A tyrosine just inside the N-terminus stood out in this binding site, an aromatic ring on a loop right after a pair of aspartates. It belonged to a ParB N-terminal domain-containing protein from Hymenobacter, and the binder was a nanobody of 117 residues. Every structure and binding effect described here was computed, and none was measured.

The target sequence, possibly one domain of the full protein: MSDDYKIKWLKKPKKHDYKAATTYLSLLYKADLAKQMVKELEETSSSDFQAKDIFRASALPMLDTGNRYVEQEYNKITRGEKLAPLLLVRDSANTKVTIADGYHRLCAVYAVNEDAAIRCKIV

The starting nanobody: DVQLVESGGGVVQPGGSLRLSCVASGYVSSFNVMGWYRQAPGKEREKVAHITKKGFTLYADSAKGRFTISRDESKNTVYLQMNSLRPEDTAAYYCRAYDVRIQRAYWGQGTLVTVSS

In silico complex, binder last:
Amino acid sequence: MSDDYKIKWLKKPKKHDYKAATTYLSLLYKADLAKQMVKELEETSSSDFQAKDIFRASALPMLDTGNRYVEQEYNKITRGEKLAPLLLVRDSANTKVTIADGYHRLCAVYAVNEDAAIRCKIV
Amino acid sequence: DVQLVESGGGVVQPGGSLRLSCVASGYVSSFNVMGWYRQAPGKEREKVAHITKKGFTLYADSAKGRFTISRDESKNTVYLQMNSLRPEDTAAYYCRAYDVRIQRAYWGQGTLVTVSS
């Protein structure tokens, strides 16, 4: 078990993370636009934002302890495993950010350190 | 200065229960992670359990199902409820508080737990 709780990040999202983001964004946007957003996410460089700021901008609740998917991401942190970067889409019209992929990772990281830098791709 | 003070150790028969407490004091108002470690004679210190500010827990396999860690943020206190105690649980138990922002650990002085018939 890791005693330093350091958050480690992969350099790039995994292929299936982009597929998950496409599926989710297709609920919010027409399929062609969702695919275009994900293509832009693939091509953009990574940025870092604090966990607390992403949380606030998303307006999403912190998921409770016992959420199986948050626990899985939390266990990765305790084992020192690298997490995949988050995929974010700006919703400027509503002054919010959409988390296209990585909501459970955000919750797990926030539970350890709300000030932690989160590796992201954002469009 | 940060100080961690444990209490609740003692002598108990196998199958018994004890509740350990650890109060943090000093100018650090809150720790990201608090936990319990133990060291039996002739063995290395080992993690027993930890808990985050948000209530996420991790237990060593030897503790799962028997021990429960909890935390009271208003009192800056962490607890370890130890049930179904076995002679193998005999050890000095240490509280640890970790500040992830400065990557620093703080340790208590320890409290002795003896489980014997």

Numbering ran sequentially along each chain, with no antibody scheme. In the starting model, the nanobody's CDR3 and framework met the target's N-terminal loop around Asp3 and Tyr5, while CDR2 lay over the target's Met62, Tyr74 and Ala111. Each candidate carried one or two nanobody mutations and was compared with the template, the best design so far, which it replaced only by outperforming it.

The first candidate was Phe56→Tyr, in CDR2, where the ring had rested against the target's Met62, Thr65, Val70, Tyr74 and Ala111. It scored far below the template. No reliable complex emerged, perhaps because this largely nonpolar pocket offered neither room nor a partner for a hydroxyl.

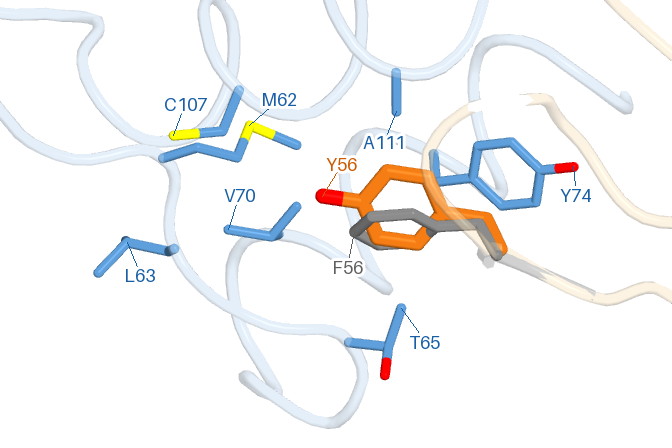
Phe56→Tyr near the target's Met62, Val70 and Tyr74, with the old side chain gray, the new one orange and target residues blue. Only one of the repeated predictions is pictured each time, with dashes for its possible hydrogen bonds; a bond that most other predictions lack is treated as absent in the text.

Tyr98→Phe removed a hydroxyl from a CDR3 ring that lay on the target's Asp4 and Tyr5. This candidate outperformed the template in silico and replaced it. Phenylalanine kept the same partners, while the nanobody's Gln103 gained a hydrogen bond to the target's Asp4 backbone and contact with Lys6. Losing the hydroxyl may have let the loop settle closer.

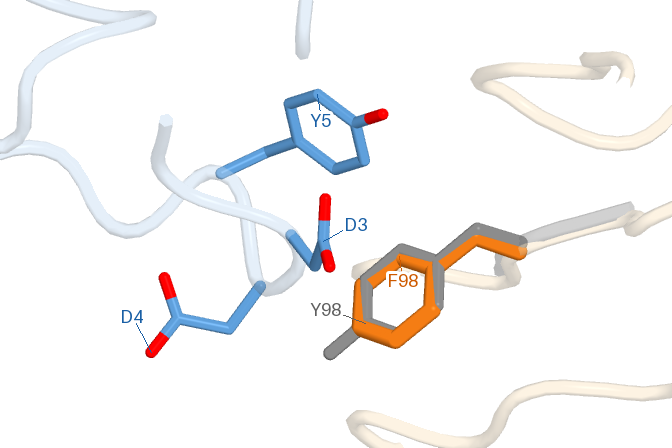
Tyr98→Phe beside the target's Asp3, Asp4 and Tyr5.

Val100→Leu lengthened a CDR3 side chain that touched the target's Tyr5 and Asn113. The mutation was predicted to destabilize the complex greatly. Leucine also reached the target's Val112, but the nanobody's Gln103 lost its new contacts, suggesting that the extra bulk displaced the loop.

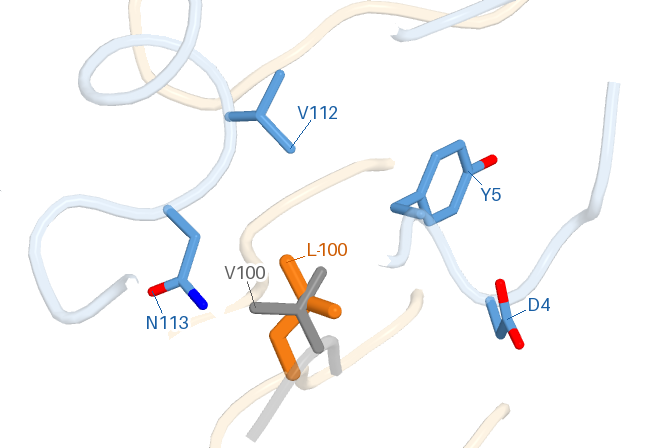
Val100→Leu among the target's Tyr5, Val112 and Asn113.

Asn32→Thr/Phe56→Ile altered a CDR1 residue that grazed the target's Val112 and Asn113, along with the ring in the Met62 pocket. The pair was far inferior by the score and gave no dependable binding mode. Isoleucine may have filled the pocket poorly, though the two effects could not be separated.

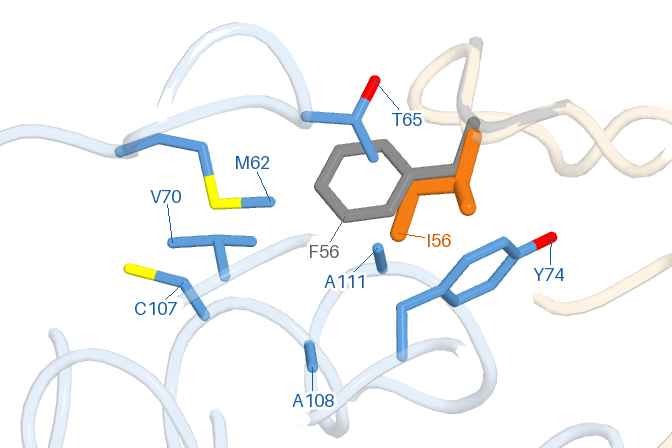
Phe56→Ile, one mutation of the pair, near the target's Met62, Val70 and Ala111.

Next came Lys53→Met, at a CDR2 residue in only faint contact with the target's Ala111 and Glu114. It underperformed by a wide margin in silico, and the model could not place the nanobody with confidence. Such light contacts did not explain so large a drop, although a positive charge near Glu114 might have mattered.

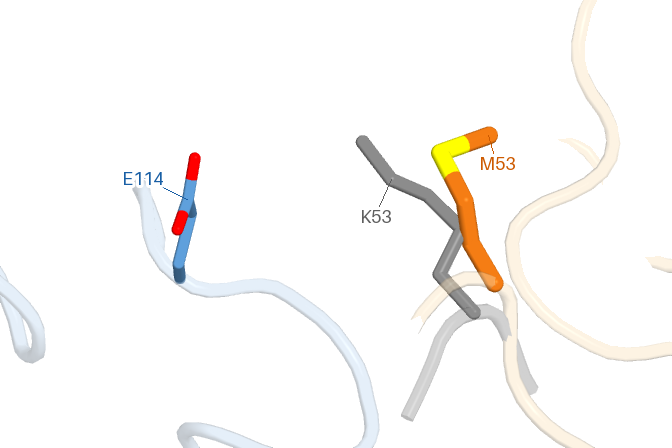
Lys53→Met with the target's Glu114.

Arg101→Ser shortened a CDR3 side chain that brushed the target's Asp115. The candidate scored about level with the template and was not kept. Serine made no lasting contact, so the arginine had probably contributed little despite the acid nearby.

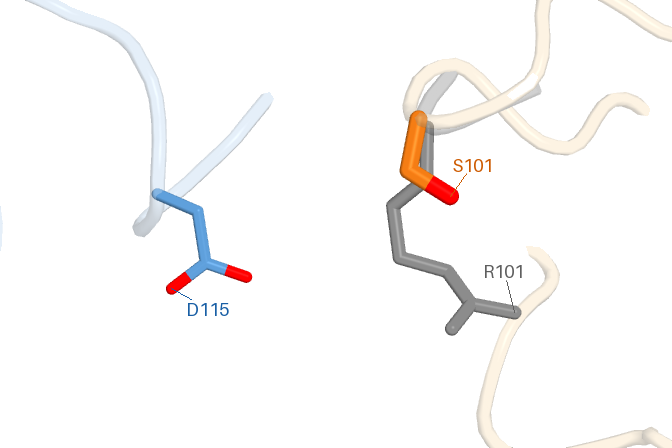
Arg101→Ser with the target's Asp115.

Phe56→Arg put a charge in place of the ring, which in this template touched the target's Met62, Asp64, Thr65, Val70, Tyr74 and Ala111. The score fell far below the template's, with no trustworthy pose. Asp64 apparently could not compensate for placing a charged group among so many nonpolar surfaces.

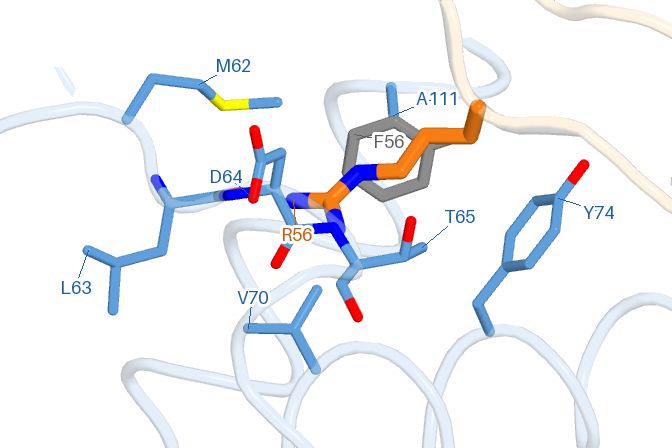
Phe56→Arg near the target's Met62, Asp64, Val70 and Tyr74.

Leu58→Phe/Phe98→Gly enlarged a CDR2 residue lying on the target's Met1 and Thr78 and removed the ring that covered Asp4 and Tyr5. The prediction was a severe destabilization, and no convincing complex formed. Glycine would have left a gap and a more flexible loop, but crowding at nanobody position 58 could also have contributed.

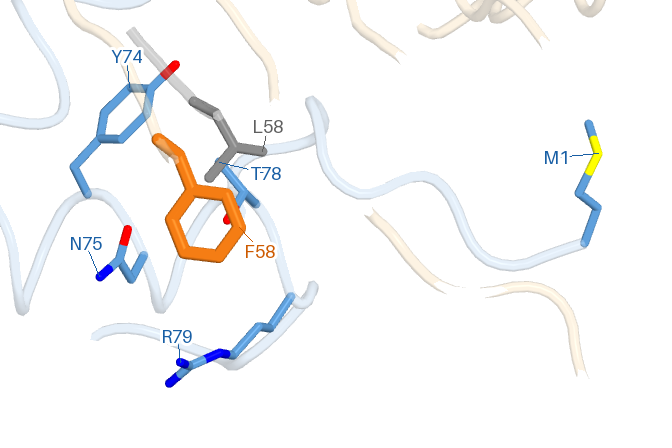
Leu58→Phe, one mutation of the pair, near the target's Met1, Tyr74 and Thr78.

Val100→Ile added a single carbon to the side chain next to the target's Tyr5 and Asn113. By the score it was far inferior, and its placement was uncertain. Isoleucine kept valine's branching near the backbone, so, taken with leucine, the result pointed to size as the problem.

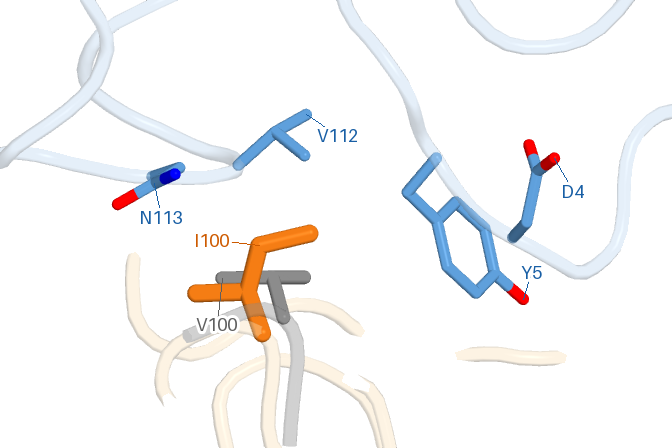
Val100→Ile among the target's Tyr5, Val112 and Asn113.

Phe98→Arg offered a positive charge where the ring had lain against the target's Asp4 and Tyr5. It underperformed badly in silico, yielding no credible pose. Even beside an acidic loop, a flexible charged chain seemed a poor substitute for a flat aromatic face.

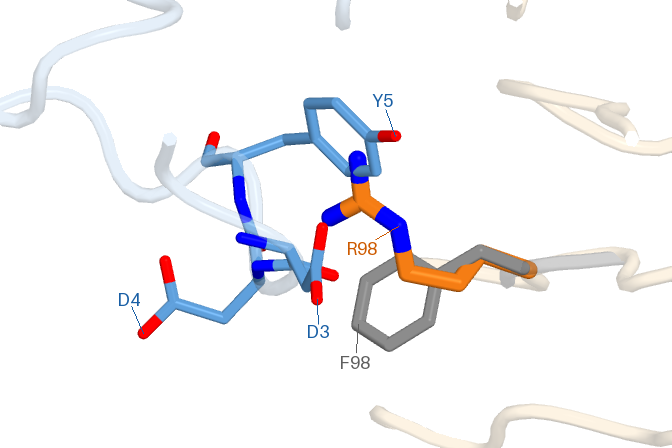
Phe98→Arg beside the target's Asp3, Asp4 and Tyr5.

Tyr59→Leu changed a CDR2 residue that only skimmed the target's Met1. The predicted stability of the complex was essentially unchanged, and the template stayed. Leucine had no consistent target partner, as expected for a position at the margin of the interface.

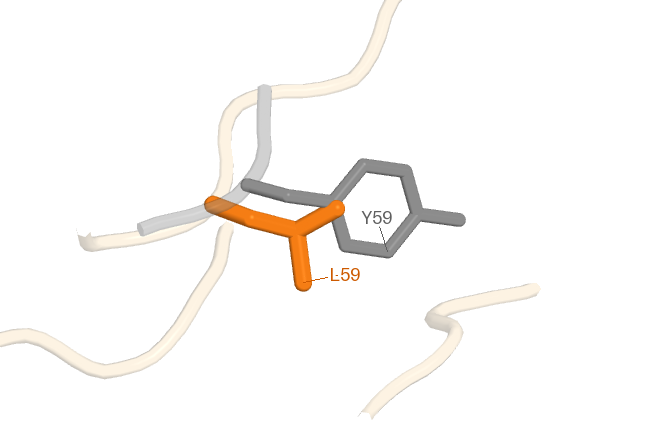
Tyr59→Leu, with no target residue close enough to be drawn.

Phe56→Tyr then returned, this time on the template carrying Phe98, with the original ring still seated among the target's Met62, Val70, Tyr74 and Ala111. It scored far below the template and again lacked a reliable pose. The pocket's apparent intolerance of a hydroxyl held in both backgrounds.

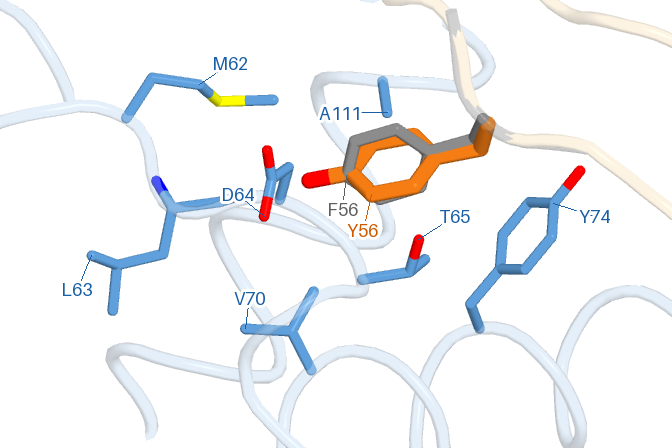
Phe56→Tyr near the target's Met62, Asp64, Val70 and Tyr74.

His50→Val/Leu58→Ile changed two CDR2 residues. The histidine had hydrogen-bonded to the target's Tyr5 and Tyr74, and the leucine had touched Met1 and Thr78. The pair proved superior by the score, and both mutations entered the template.

Both new side chains leaned on the target's Tyr74, with isoleucine also reaching Glu71. The nanobody's Lys54 gained a salt bridge to the target's Glu114, and its Thr57 a backbone hydrogen bond to Thr65, while its Tyr37 and Lys47 lost some contacts with the target's N-terminus. Nonpolar packing on the Tyr74 ring may have outweighed the lost hydrogen bonds, but neither mutation was tested alone.

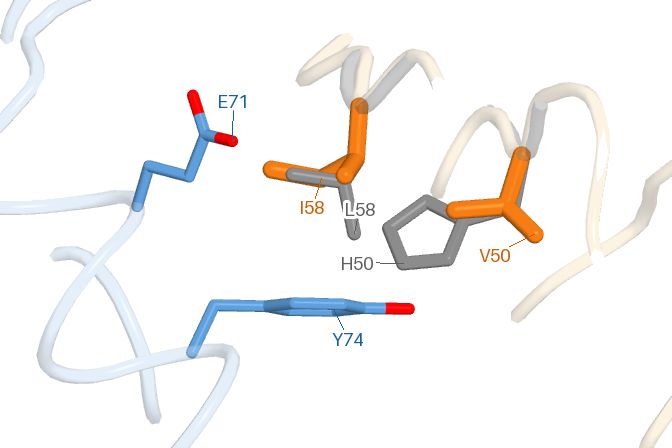
His50→Val/Leu58→Ile with the target's Glu71 and Tyr74.

Lys54→Ile replaced the CDR2 lysine that lay along the target's Tyr110 and Ala111 and paired with Glu114. It was predicted to stabilize the complex and was carried forward. Isoleucine gave up the salt bridge, kept Tyr110 and Ala111, and added Met62. The nanobody's Val33 also gained contact with the target's Val112, and its Tyr37 with Met1. Covering a hydrophobic patch was probably worth more than an ion pair that had to compete with water.

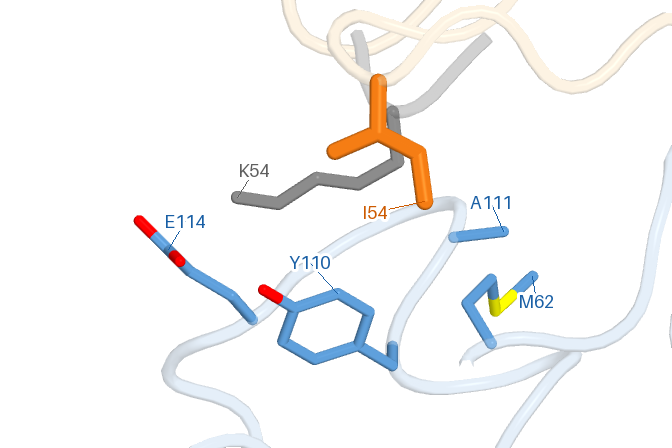
Lys54→Ile among the target's Met62, Tyr110, Ala111 and Glu114.

Ile54→Tyr tried a ring on that patch of target Met62, Tyr110 and Ala111. This candidate scored below the template. Tyrosine hydrogen-bonded to the target's Glu114 but left Met62, as did the nanobody's Phe56, which picked up Tyr74. The nanobody's Tyr37 also lost its hold on the target's Met1 and Asp3. As with lysine, reaching Glu114 seemed less useful than covering Met62.

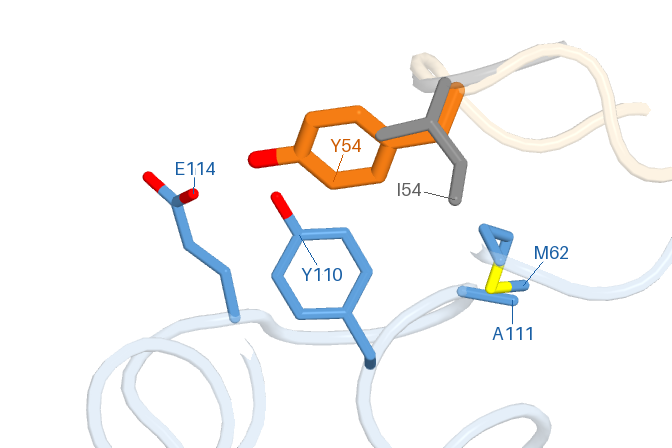
Ile54→Tyr among the target's Met62, Tyr110, Ala111 and Glu114.

Phe98→Leu exchanged the ring over the target's Asp4 and Tyr5 for an aliphatic side chain. In silico, it underperformed heavily. Leucine retained only Tyr5, the nanobody's Tyr37 and Lys47 lost their polar bonds to the target's Asp3, and its Val33 slipped off Val112. The ring had apparently helped position a wider part of the interface.

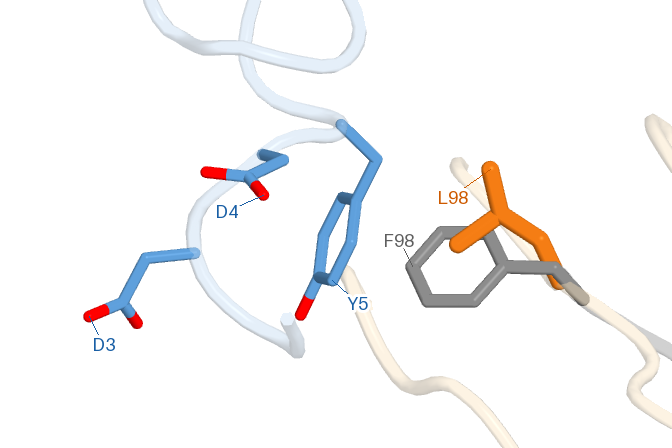
Phe98→Leu beside the target's Asp3, Asp4 and Tyr5.

Ile54→Glu/Thr57→Lys introduced charges at the residue covering the target's Met62, Tyr110 and Ala111 and at the threonine hydrogen-bonded to Thr65. The candidate was far inferior by the score, with no well-defined complex. Glutamate would have sat on a hydrophobic patch near the target's acidic Glu114, and lysine lacked threonine's hydroxyl, so either could have been responsible.

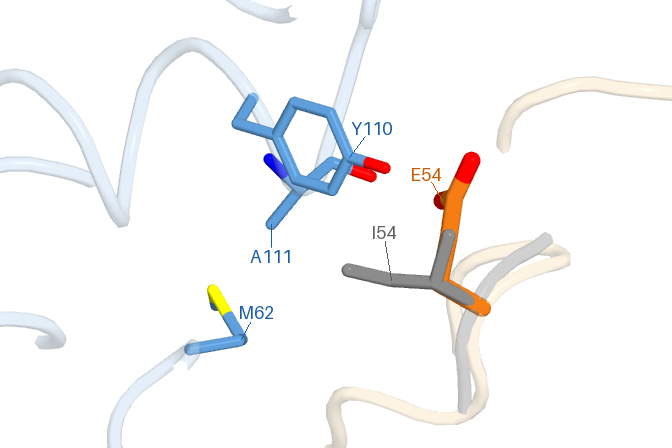
Ile54→Glu, one mutation of the pair, near the target's Met62, Tyr110 and Ala111.

Val100→His placed a polar ring where valine touched the target's Asn113. It was predicted to destabilize the complex sharply, and no pose could be trusted. Like leucine and isoleucine, histidine was larger than valine, which again suggested limited room.

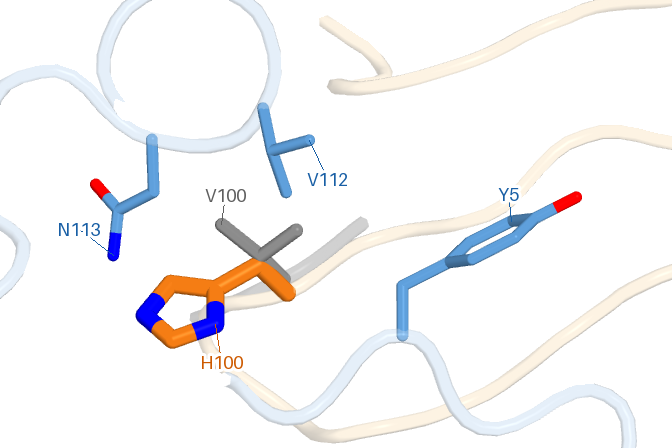
Val100→His among the target's Tyr5, Val112 and Asn113.

Val33→Tyr enlarged the CDR1 residue that sat against the target's Tyr5 and Val112. It scored far below the template, and the model found no secure arrangement. The ring was probably too large for the space between those two side chains.

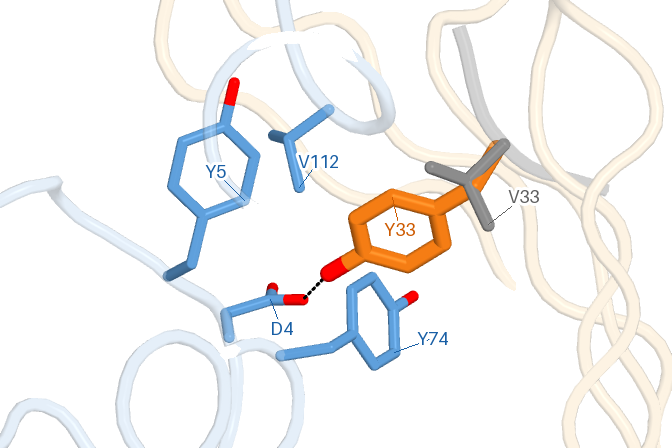
Val33→Tyr near the target's Tyr5, Tyr74 and Val112.

The best design overall carried His50→Val/Lys54→Ile/Leu58→Ile/Tyr98→Phe. It scored far above the starting nanobody, and its interface was predicted with confidence.

The final sequence: DVQLVESGGGVVQPGGSLRLSCVASGYVSSFNVMGWYRQAPGKEREKVAVITKIGFTIYADSAKGRFTISRDESKNTVYLQMNSLRPEDTAAYYCRAFDVRIQRAYWGQGTLVTVSS

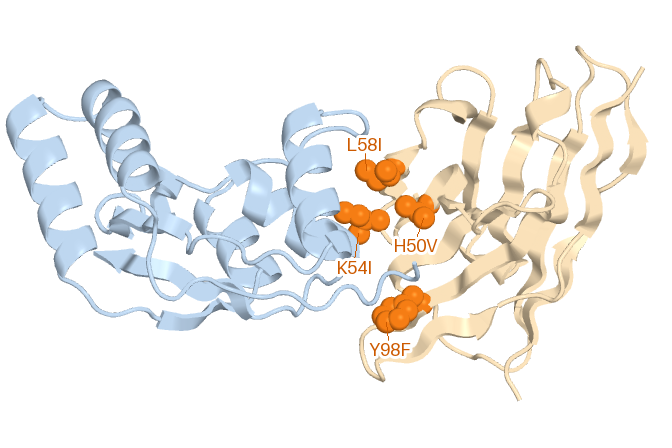
The final complex, with the target pale blue, the nanobody pale orange and the side chains that differ from the start as orange spheres.

Taken together, the predictions favored well-fitted nonpolar side chains at the core of this site. Phenylalanine at nanobody position 56 suited the pocket around the target's Met62 and Val70, and phenylalanine at 98 suited the target's Asp4 and Tyr5. Isoleucine at 54 best covered the target's Met62, Tyr110 and Ala111, while valine at 50 and isoleucine at 58 were favored as a pair against its Tyr74.

Polar contacts framed that core in the final model, though most were never tested individually. The nanobody's Tyr37, Lys47 and Arg96 held the target's Asp3, its Gln103 bonded to the Asp4 backbone, its Thr57 to Thr65, and its Lys64 paired with Glu71. Nanobody positions 59 and 101 tolerated the substitutions tried, whereas Lys53 was better left alone.

The predictions argued against enlarging the nanobody's Val33 or Val100, against adding a hydroxyl or a charge at 56 or 98, and against trading the ring at 98 for leucine. At 54, they favored covering the target's hydrophobic patch over reaching for a polar bond to Glu114.